# Shaping a nanobody against a Flavobacteriaceae transposase

The target is a PD-(D/E)XK nuclease family transposase from Flavobacteriaceae, or possibly one domain of it. The site spans helices and a C-terminal loop, mixing leucines and isoleucines with charged side chains.

Target sequence: MTYSMLEYSKMVLKKVSFDLKLFCKELEKAISRLMPEEIEELKDWLYQFITDKPELKQSLIYIKA

Starting nanobody (VHH): QVQLQESGGGLVQPGGSLTLSCAASGYGYTSLLMGWFRQAPGKENEGVAAILVVIDLPTYADSVKGRFTISRDNAKDTVYLRMNSLKPEDTAIYYCASIAKDLRTDEVHLYWGQGTQVTVSS

Predicted starting complex, target first:
């Protein structure tokens, strides 16, 4: 596979977006392996992704307990 | 373990302002997300604002966008919610929440504060 680490990170974050705890953990991992310019692009992508996915607030409700 | 202490709630008139704060404390953890949620009587728990700590990215519910601002003091592991142009609909118990990683075990846990009452009434 010949995709960038940035594109891989986006794919992982999409797959785990249903689980807020796992999402946060995978985001930390992604930041640790990306170049500064890739982190800025990831941040822009995340802003839009989160804006379109209110799952962050709903996931806290479902993760409770 | 992470402990969350909220403050800043109270009674305010419509159009008024309040600032809530939430101090996280404990040992051997790193914060991944901190945020505010609220529950009004007879309603479901609603996310208000959150910040993804590792990239300093705030997000807001549509109902508060433009009126509320979340910010964080990295040195104190404290998050703030500045609430302007308050409406009676904002009346609720506001809870601080944190997702934090245990540095020893690498496990991620969700923590809630005790809640602080915000009442917007004439």
């Amino acid at each position: 596979m010949t995709y960038s680490m940035l594109e891989y990170s986006k794919m992982v974050l999409k797959k785990v977006s249903f689980d807020l705890k796992l999402f946060c953990k995978e985001l930390e991992k992604a930041i640790s392996r990306l170049m500064p310019e890739e982190i800025e692009e990831l941040k822009d992508w995340l802003y839009q992704f989160i804006t379109d996915k209110p799952e962050l607030k709903q996931s806290l409700i479902y993760i409770k307990a | 373990q992470v402990q969350l202490q909220e403050s800043g709630g109270g009674l305010v008139q419509p159009g008024g302002s309040l600032t809530l704060s939430c101090a996280a404390s404990g040992y051997g953890y790193t914060s991944l997300l901190m945020g505010w949620f609220r529950q009004a009587p007879g309603k479901e728990n609603e996310g208000v604002a959150a910040i993804l700590v590792v990239i300093d990215l705030p997000t807001y519910a549509d109902s508060v966008k433009g009126r509320f601002t979340i910010s964080r003091d990295n040195a104190k592991d404290t998050v703030y919610l500045r609430m302007n142009s308050l409406k009676p609909e904002d009346t609720a118990i506001y809870y601080c929440a944190s997702i934090a990683k245990d540095l020893r075990t690498d496990e991620v846990h969700l923590y809630w504060g005790q809640g602080t009452q915000v009442t917007v009434s004439s």

Every structure here, and every rise, fall or lack of change in affinity, is computed rather than measured. Numbering runs sequentially along each chain, without an antibody scheme. Each step modifies the parent, meaning the best design so far, and is compared with it.

## The CDRs across the target's helices

Step 1 makes the CDR2 substitution L52V, at a leucine resting on target L27. Predicted affinity is lower. Valine only grazes L27, and binder L57 loses target K43. The shorter side chain probably lacks the reach.

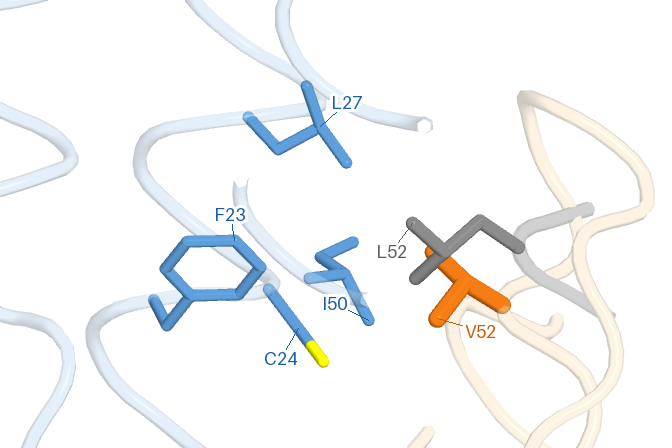
L52V near target F23, C24, L27 and I50, with the old side chain gray, the new one orange and target residues blue. Only one of the repeated predictions is pictured each time, with dashes for its possible hydrogen bonds; the description keeps to bonds found in a majority of the models.

Step 2 tries L32F in CDR1, where leucine lies against target C24 and E28. This gives lower predicted affinity. Phenylalanine keeps those partners and adds target K25, but binder I99 loses C24, so the ring may crowd its neighbors.

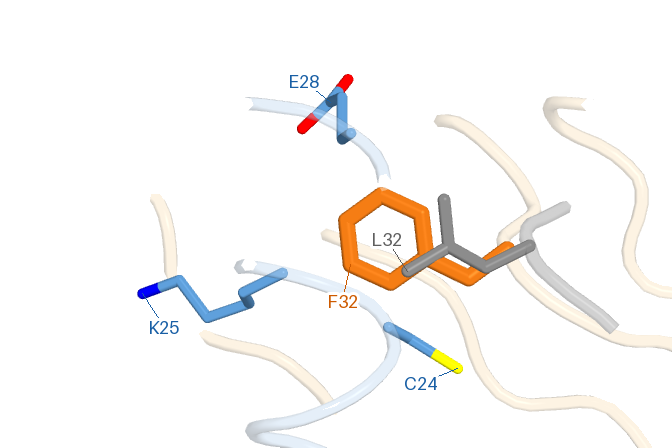
L32F beside target C24, K25 and E28.

Step 3 combines S31N/L110T. In CDR1, S31 has no lasting target contact, while L110 in CDR3 leans on target I63. Predicted affinity is higher, and both substitutions enter the parent. N31 likewise has no steady partner, and T110 only brushes target K21 and I63. Elsewhere, binder L33 gains target L20 and L60, binder T59 gains target K57, and binder I99 loses target C24. The interface may settle differently, though neither substitution can be credited alone.

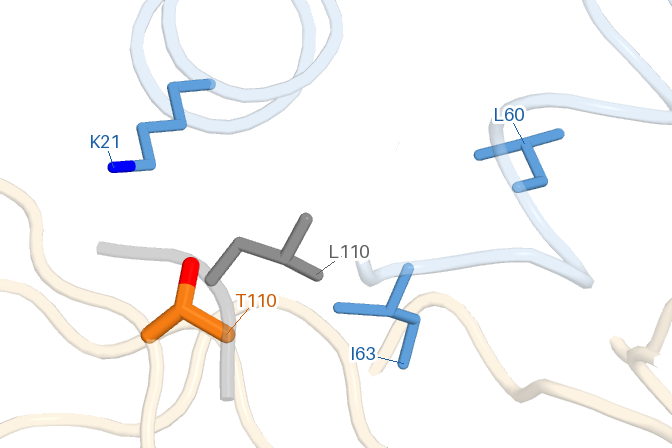
L110T with target K21, L60 and I63.

Step 4 is L52H/I99Y. In this parent, L52 touches target F23, L27 and L60, and CDR3's I99 touches target L20 and I63. Predicted affinity comes out much lower. Tyrosine adds target K21, C24 and A65, hydrogen bonding to the K21 backbone, while histidine retains only L27. A polar ring in a greasy patch could be responsible, as could the tyrosine's bulk.

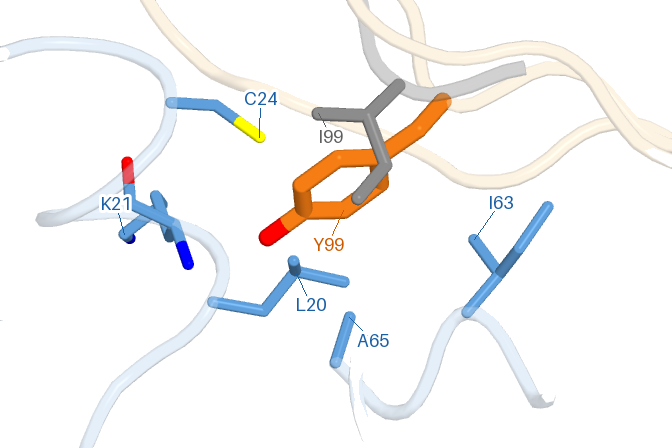
I99Y among target L20, K21, C24, I63 and A65.

Step 5 introduces L33I, at a CDR1 leucine contacting target L20, C24, L60 and I63. The variant has far lower predicted affinity. Isoleucine loses L60 and I63, and binder L52 leaves target L27. Branching nearer the backbone seems a poor shape for bridging these target segments.

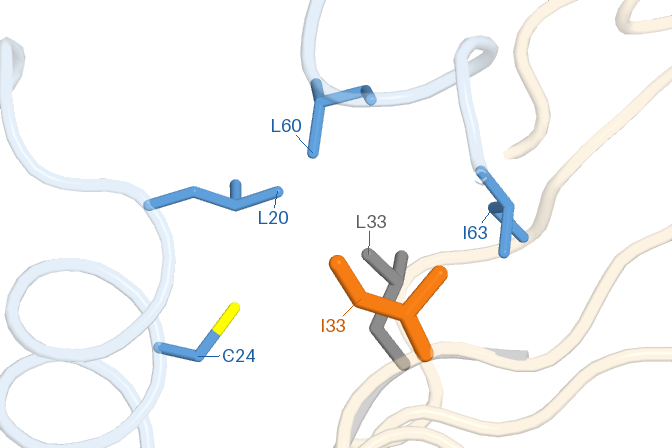
L33I with target L20, C24, L60 and I63.

Step 6 pairs A50K/V108S. CDR2's A50 meets target I61, and CDR3's V108 lies along target K21 and K25. Predicted affinity is sharply lower. Lysine trades I61 for target L60, hydrogen bonding to its backbone, while serine merely skims K21. Crowding at binder position 50 and lost nonpolar contact at 108 are both plausible costs.

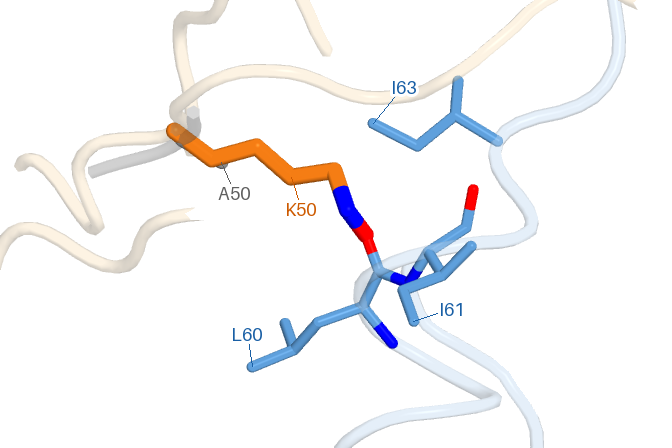
A50K near target L60, I61 and I63.

## CDR1 and its surroundings

Step 7 makes T30I, at a threonine in faint contact with target E28. Predicted affinity is higher, so I30 is carried forward. Isoleucine settles against E28, probably because its larger nonpolar surface covers the carbon portion of the glutamate.

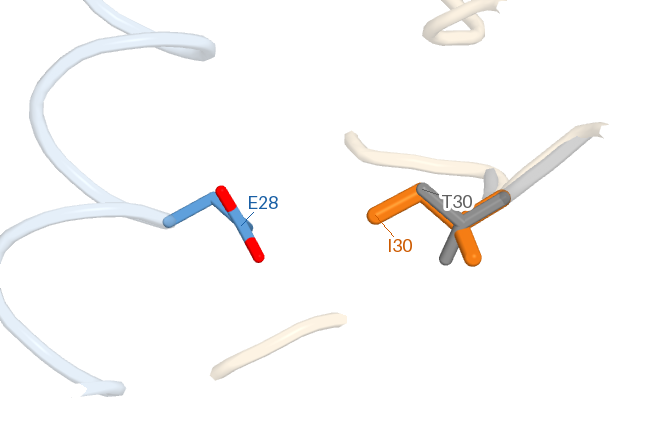
T30I beside target E28.

Step 8 tries L33F, at the leucine spanning target L20, C24, L60 and I63. Much lower predicted affinity follows. Phenylalanine keeps these partners, and binder F37 gains target I61, Y62 and I63. However, binder I55 loses target I39 and L42, and binder L57 loses target L46. The ring may tilt the nanobody at CDR2's expense.

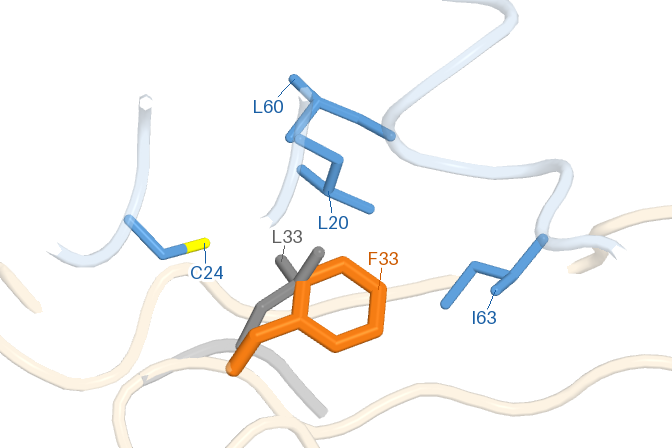
L33F among target L20, C24, L60 and I63.

Step 9, L32P, replaces the leucine against target C24 and E28. Predicted affinity is far lower. Proline touches the same residues and binder F37 again gains contacts, but binder I55 loses target L27, I39 and L42. Proline's backbone constraint may reshape CDR1 and shift the whole fit.

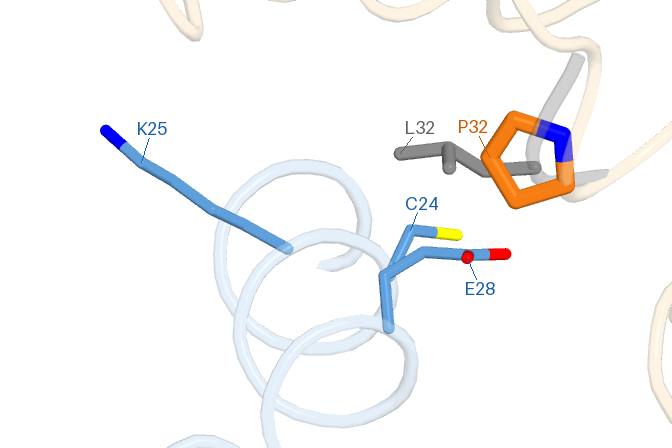
L32P with target C24, K25 and E28.

## CDR2 and the flanking CDR3 contacts

Step 10 brings L52S/D106T. L52 rests on target L27 and L60, while D106 holds target K25 through a salt bridge and a backbone hydrogen bond. Predicted affinity is much lower, and no reliable bound arrangement emerges. Removing hydrophobic bulk, a complementary charge or both could explain it.

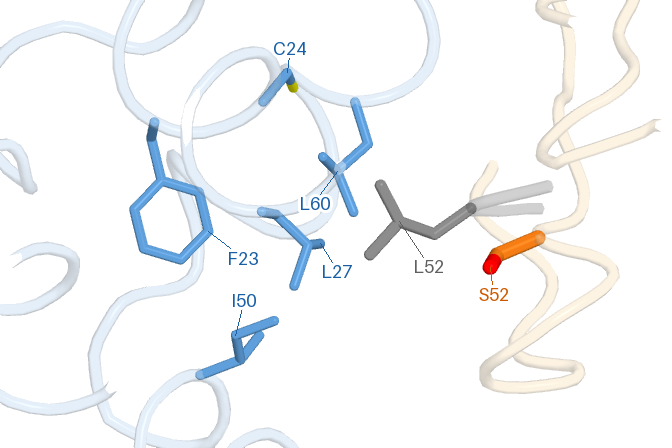
L52S near target F23, C24, L27, I50 and L60.

Step 11 tests A50Y, where alanine lightly touches target L60, I61 and I63. The result is far lower predicted affinity. Tyrosine presses on L60, but binder L52 loses that residue, and binder L33 and I55 lose target I63 and I39, respectively. As with lysine, there appears to be too little room.

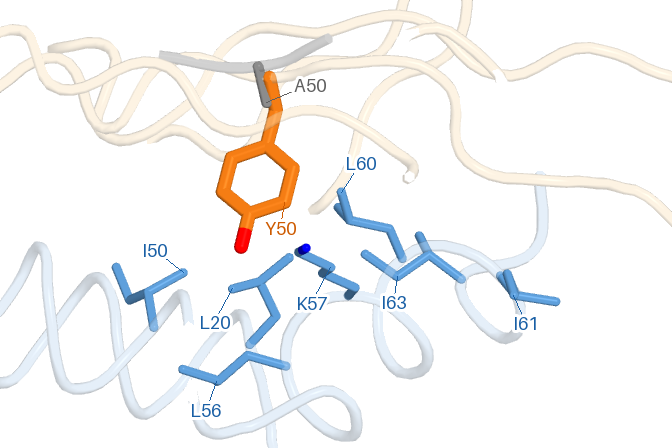
A50Y with target residues including K57, L60, I61 and I63.

Step 12 is L57P/T59S. L57 lies against target K43, L46 and Y47, and T59 against target K57 and I61. Predicted affinity is markedly lower, with the complex too uncertain to assign contacts. Both substitutions trim nonpolar surface, and proline may also distort CDR2.

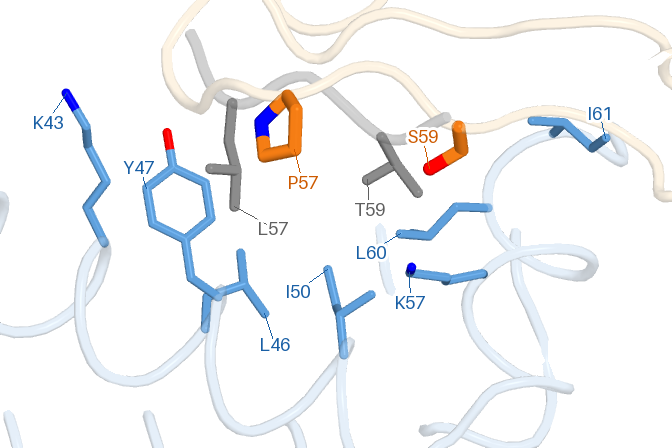
L57P/T59S with target residues including K43, L46, Y47, K57 and I61.

Step 13 combines D56R/T110Y. D56 makes a backbone hydrogen bond to target K43, and T110 now touches target A65. Predicted affinity is lower. Arginine keeps the bond, tyrosine reaches target K21, I63 and K64, and binder V108 and W112 gain hydrogen bonds. These contacts do not explain the decline, though placing a positive charge near K43 might.

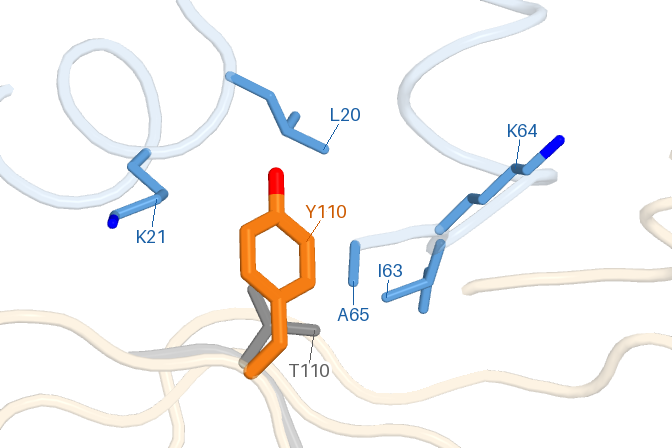
T110Y among target L20, K21, I63, K64 and A65.

Step 14 makes L52K, again at the leucine touching target L27 and L60. Predicted affinity is far lower, and the nanobody cannot be placed with confidence. Burying a charge among these nonpolar residues is probably too costly.

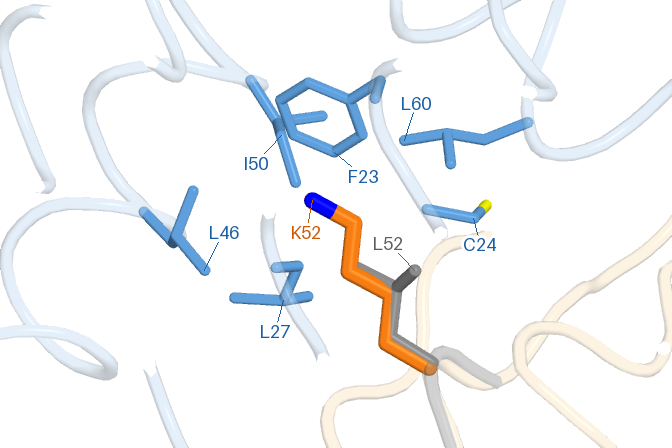
L52K laid onto the parent's pose, near target F23, C24, L27, L46, I50 and L60.

## The target's tail and the E28 region

Step 15 introduces A97Y in CDR3, where alanine contacts target I63. Predicted affinity is higher, and Y97 joins the parent. Tyrosine lies against target I61 and I63 and hydrogen bonds to the target backbone at L60 and I61. Binder F37 gains target Y62, and binder T110 picks up I63 as binder L33 and I99 release it. Tyrosine likely suits a spot offering both greasy side chains and available backbone groups.

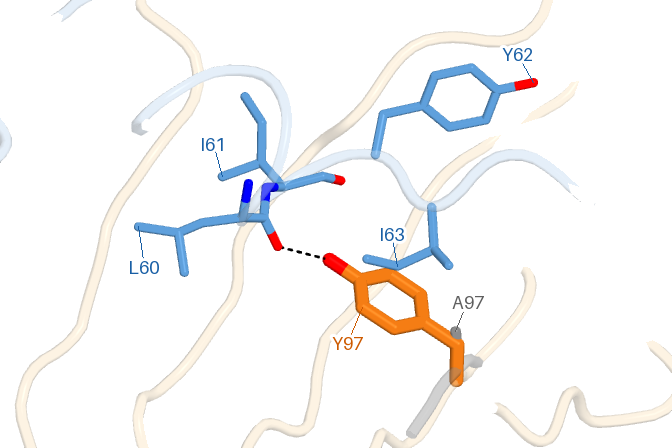
A97Y beside target L60, I61, Y62 and I63.

Step 16 tries V54L, at a CDR2 valine touching target L27, E28 and I31. Predicted affinity is about the same, and the parent stays. Leucine keeps only E28, while binder I55 loses target L46 and its hydrogen bond to target K43. The contacts do not show why this costs so little.

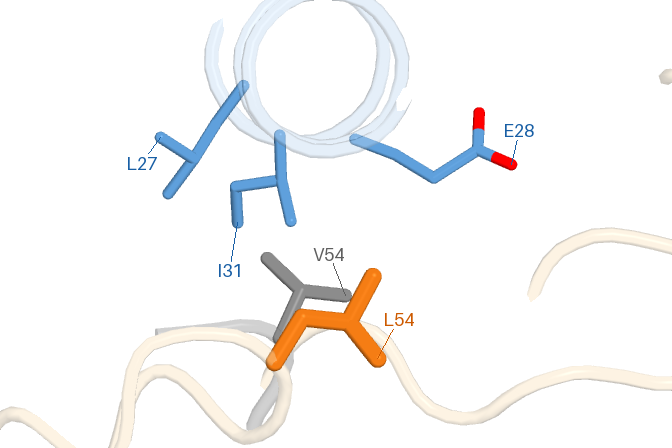
V54L with target L27, E28 and I31.

Step 17, K101S, replaces a CDR3 lysine that forms a salt bridge with target E28. Predicted affinity is essentially unchanged, so K101 remains. Serine hydrogen bonds to target K25, while binder D106 loses its backbone bond there, and binder I30 and T110 lose their contacts. The new bond may partly compensate, or the salt bridge may contribute little.

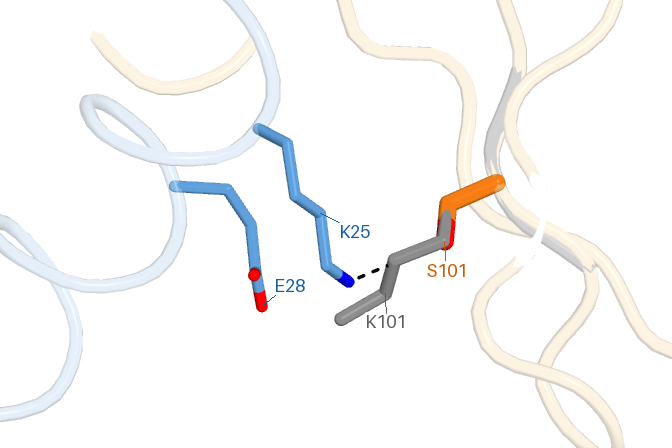
K101S near target K25 and E28.

Step 18 pairs V54Y/T110D. V54 meets target L27, E28 and I31, and T110 meets target I63. Predicted affinity is much lower. Tyrosine loses L27, aspartate only grazes target K21, and binder F37 and N45 lose interactions with target Y62. Binder K65 also approaches the like charge of target K57. Either the bulky ring or a carboxylate near the nonpolar I63 could be unsettling the interface.

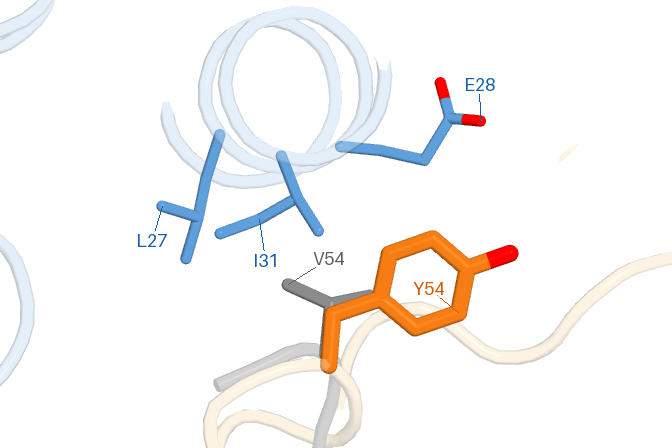
V54Y beside target L27, E28 and I31.

## The whole interface

The best design comes from step 15 and carries T30I/S31N/A97Y/L110T. Its predicted affinity is much higher than the starting nanobody's, and its interface is modelled with confidence.

Final sequence: QVQLQESGGGLVQPGGSLTLSCAASGYGYINLLMGWFRQAPGKENEGVAAILVVIDLPTYADSVKGRFTISRDNAKDTVYLRMNSLKPEDTAIYYCYSIAKDLRTDEVHTYWGQGTQVTVSS

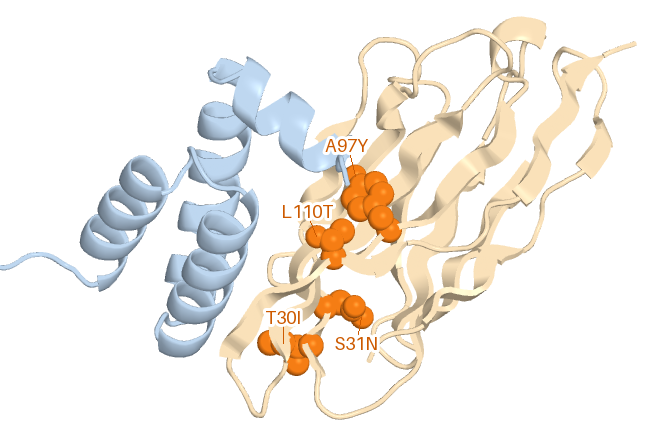
The final complex, with the target pale blue, the binder pale orange and side chains that differ from the start as orange spheres.

The predictions favor a closely fitted aliphatic center. Binder L33 bridges target L20, C24 and L60, binder L52 joins target L27 and L60, and binder I55 and L57 cover the helix around target K43 and L46. Leucine outperforms every single substitution tried at binder positions 32, 33 and 52, and position 50 appears to need something as small as alanine.

Around that center, they favor isoleucine at binder position 30 against target E28, and tyrosine at 97, combining nonpolar contact with hydrogen bonds to the target backbone. Binder N31 and T110 are supported only as a pair. Binder D62 and D106 complement target K57 and K25, though neither is tested alone, while binder position 54 tolerates leucine and 101 tolerates serine.

The predictions argue against shortening or charging binder L52, adding bulk at 32, 33 or 50, and putting proline at 32 or, less certainly, 57. Extra local contacts are a poor bargain when they appear to pull CDR2 away from the target's helices.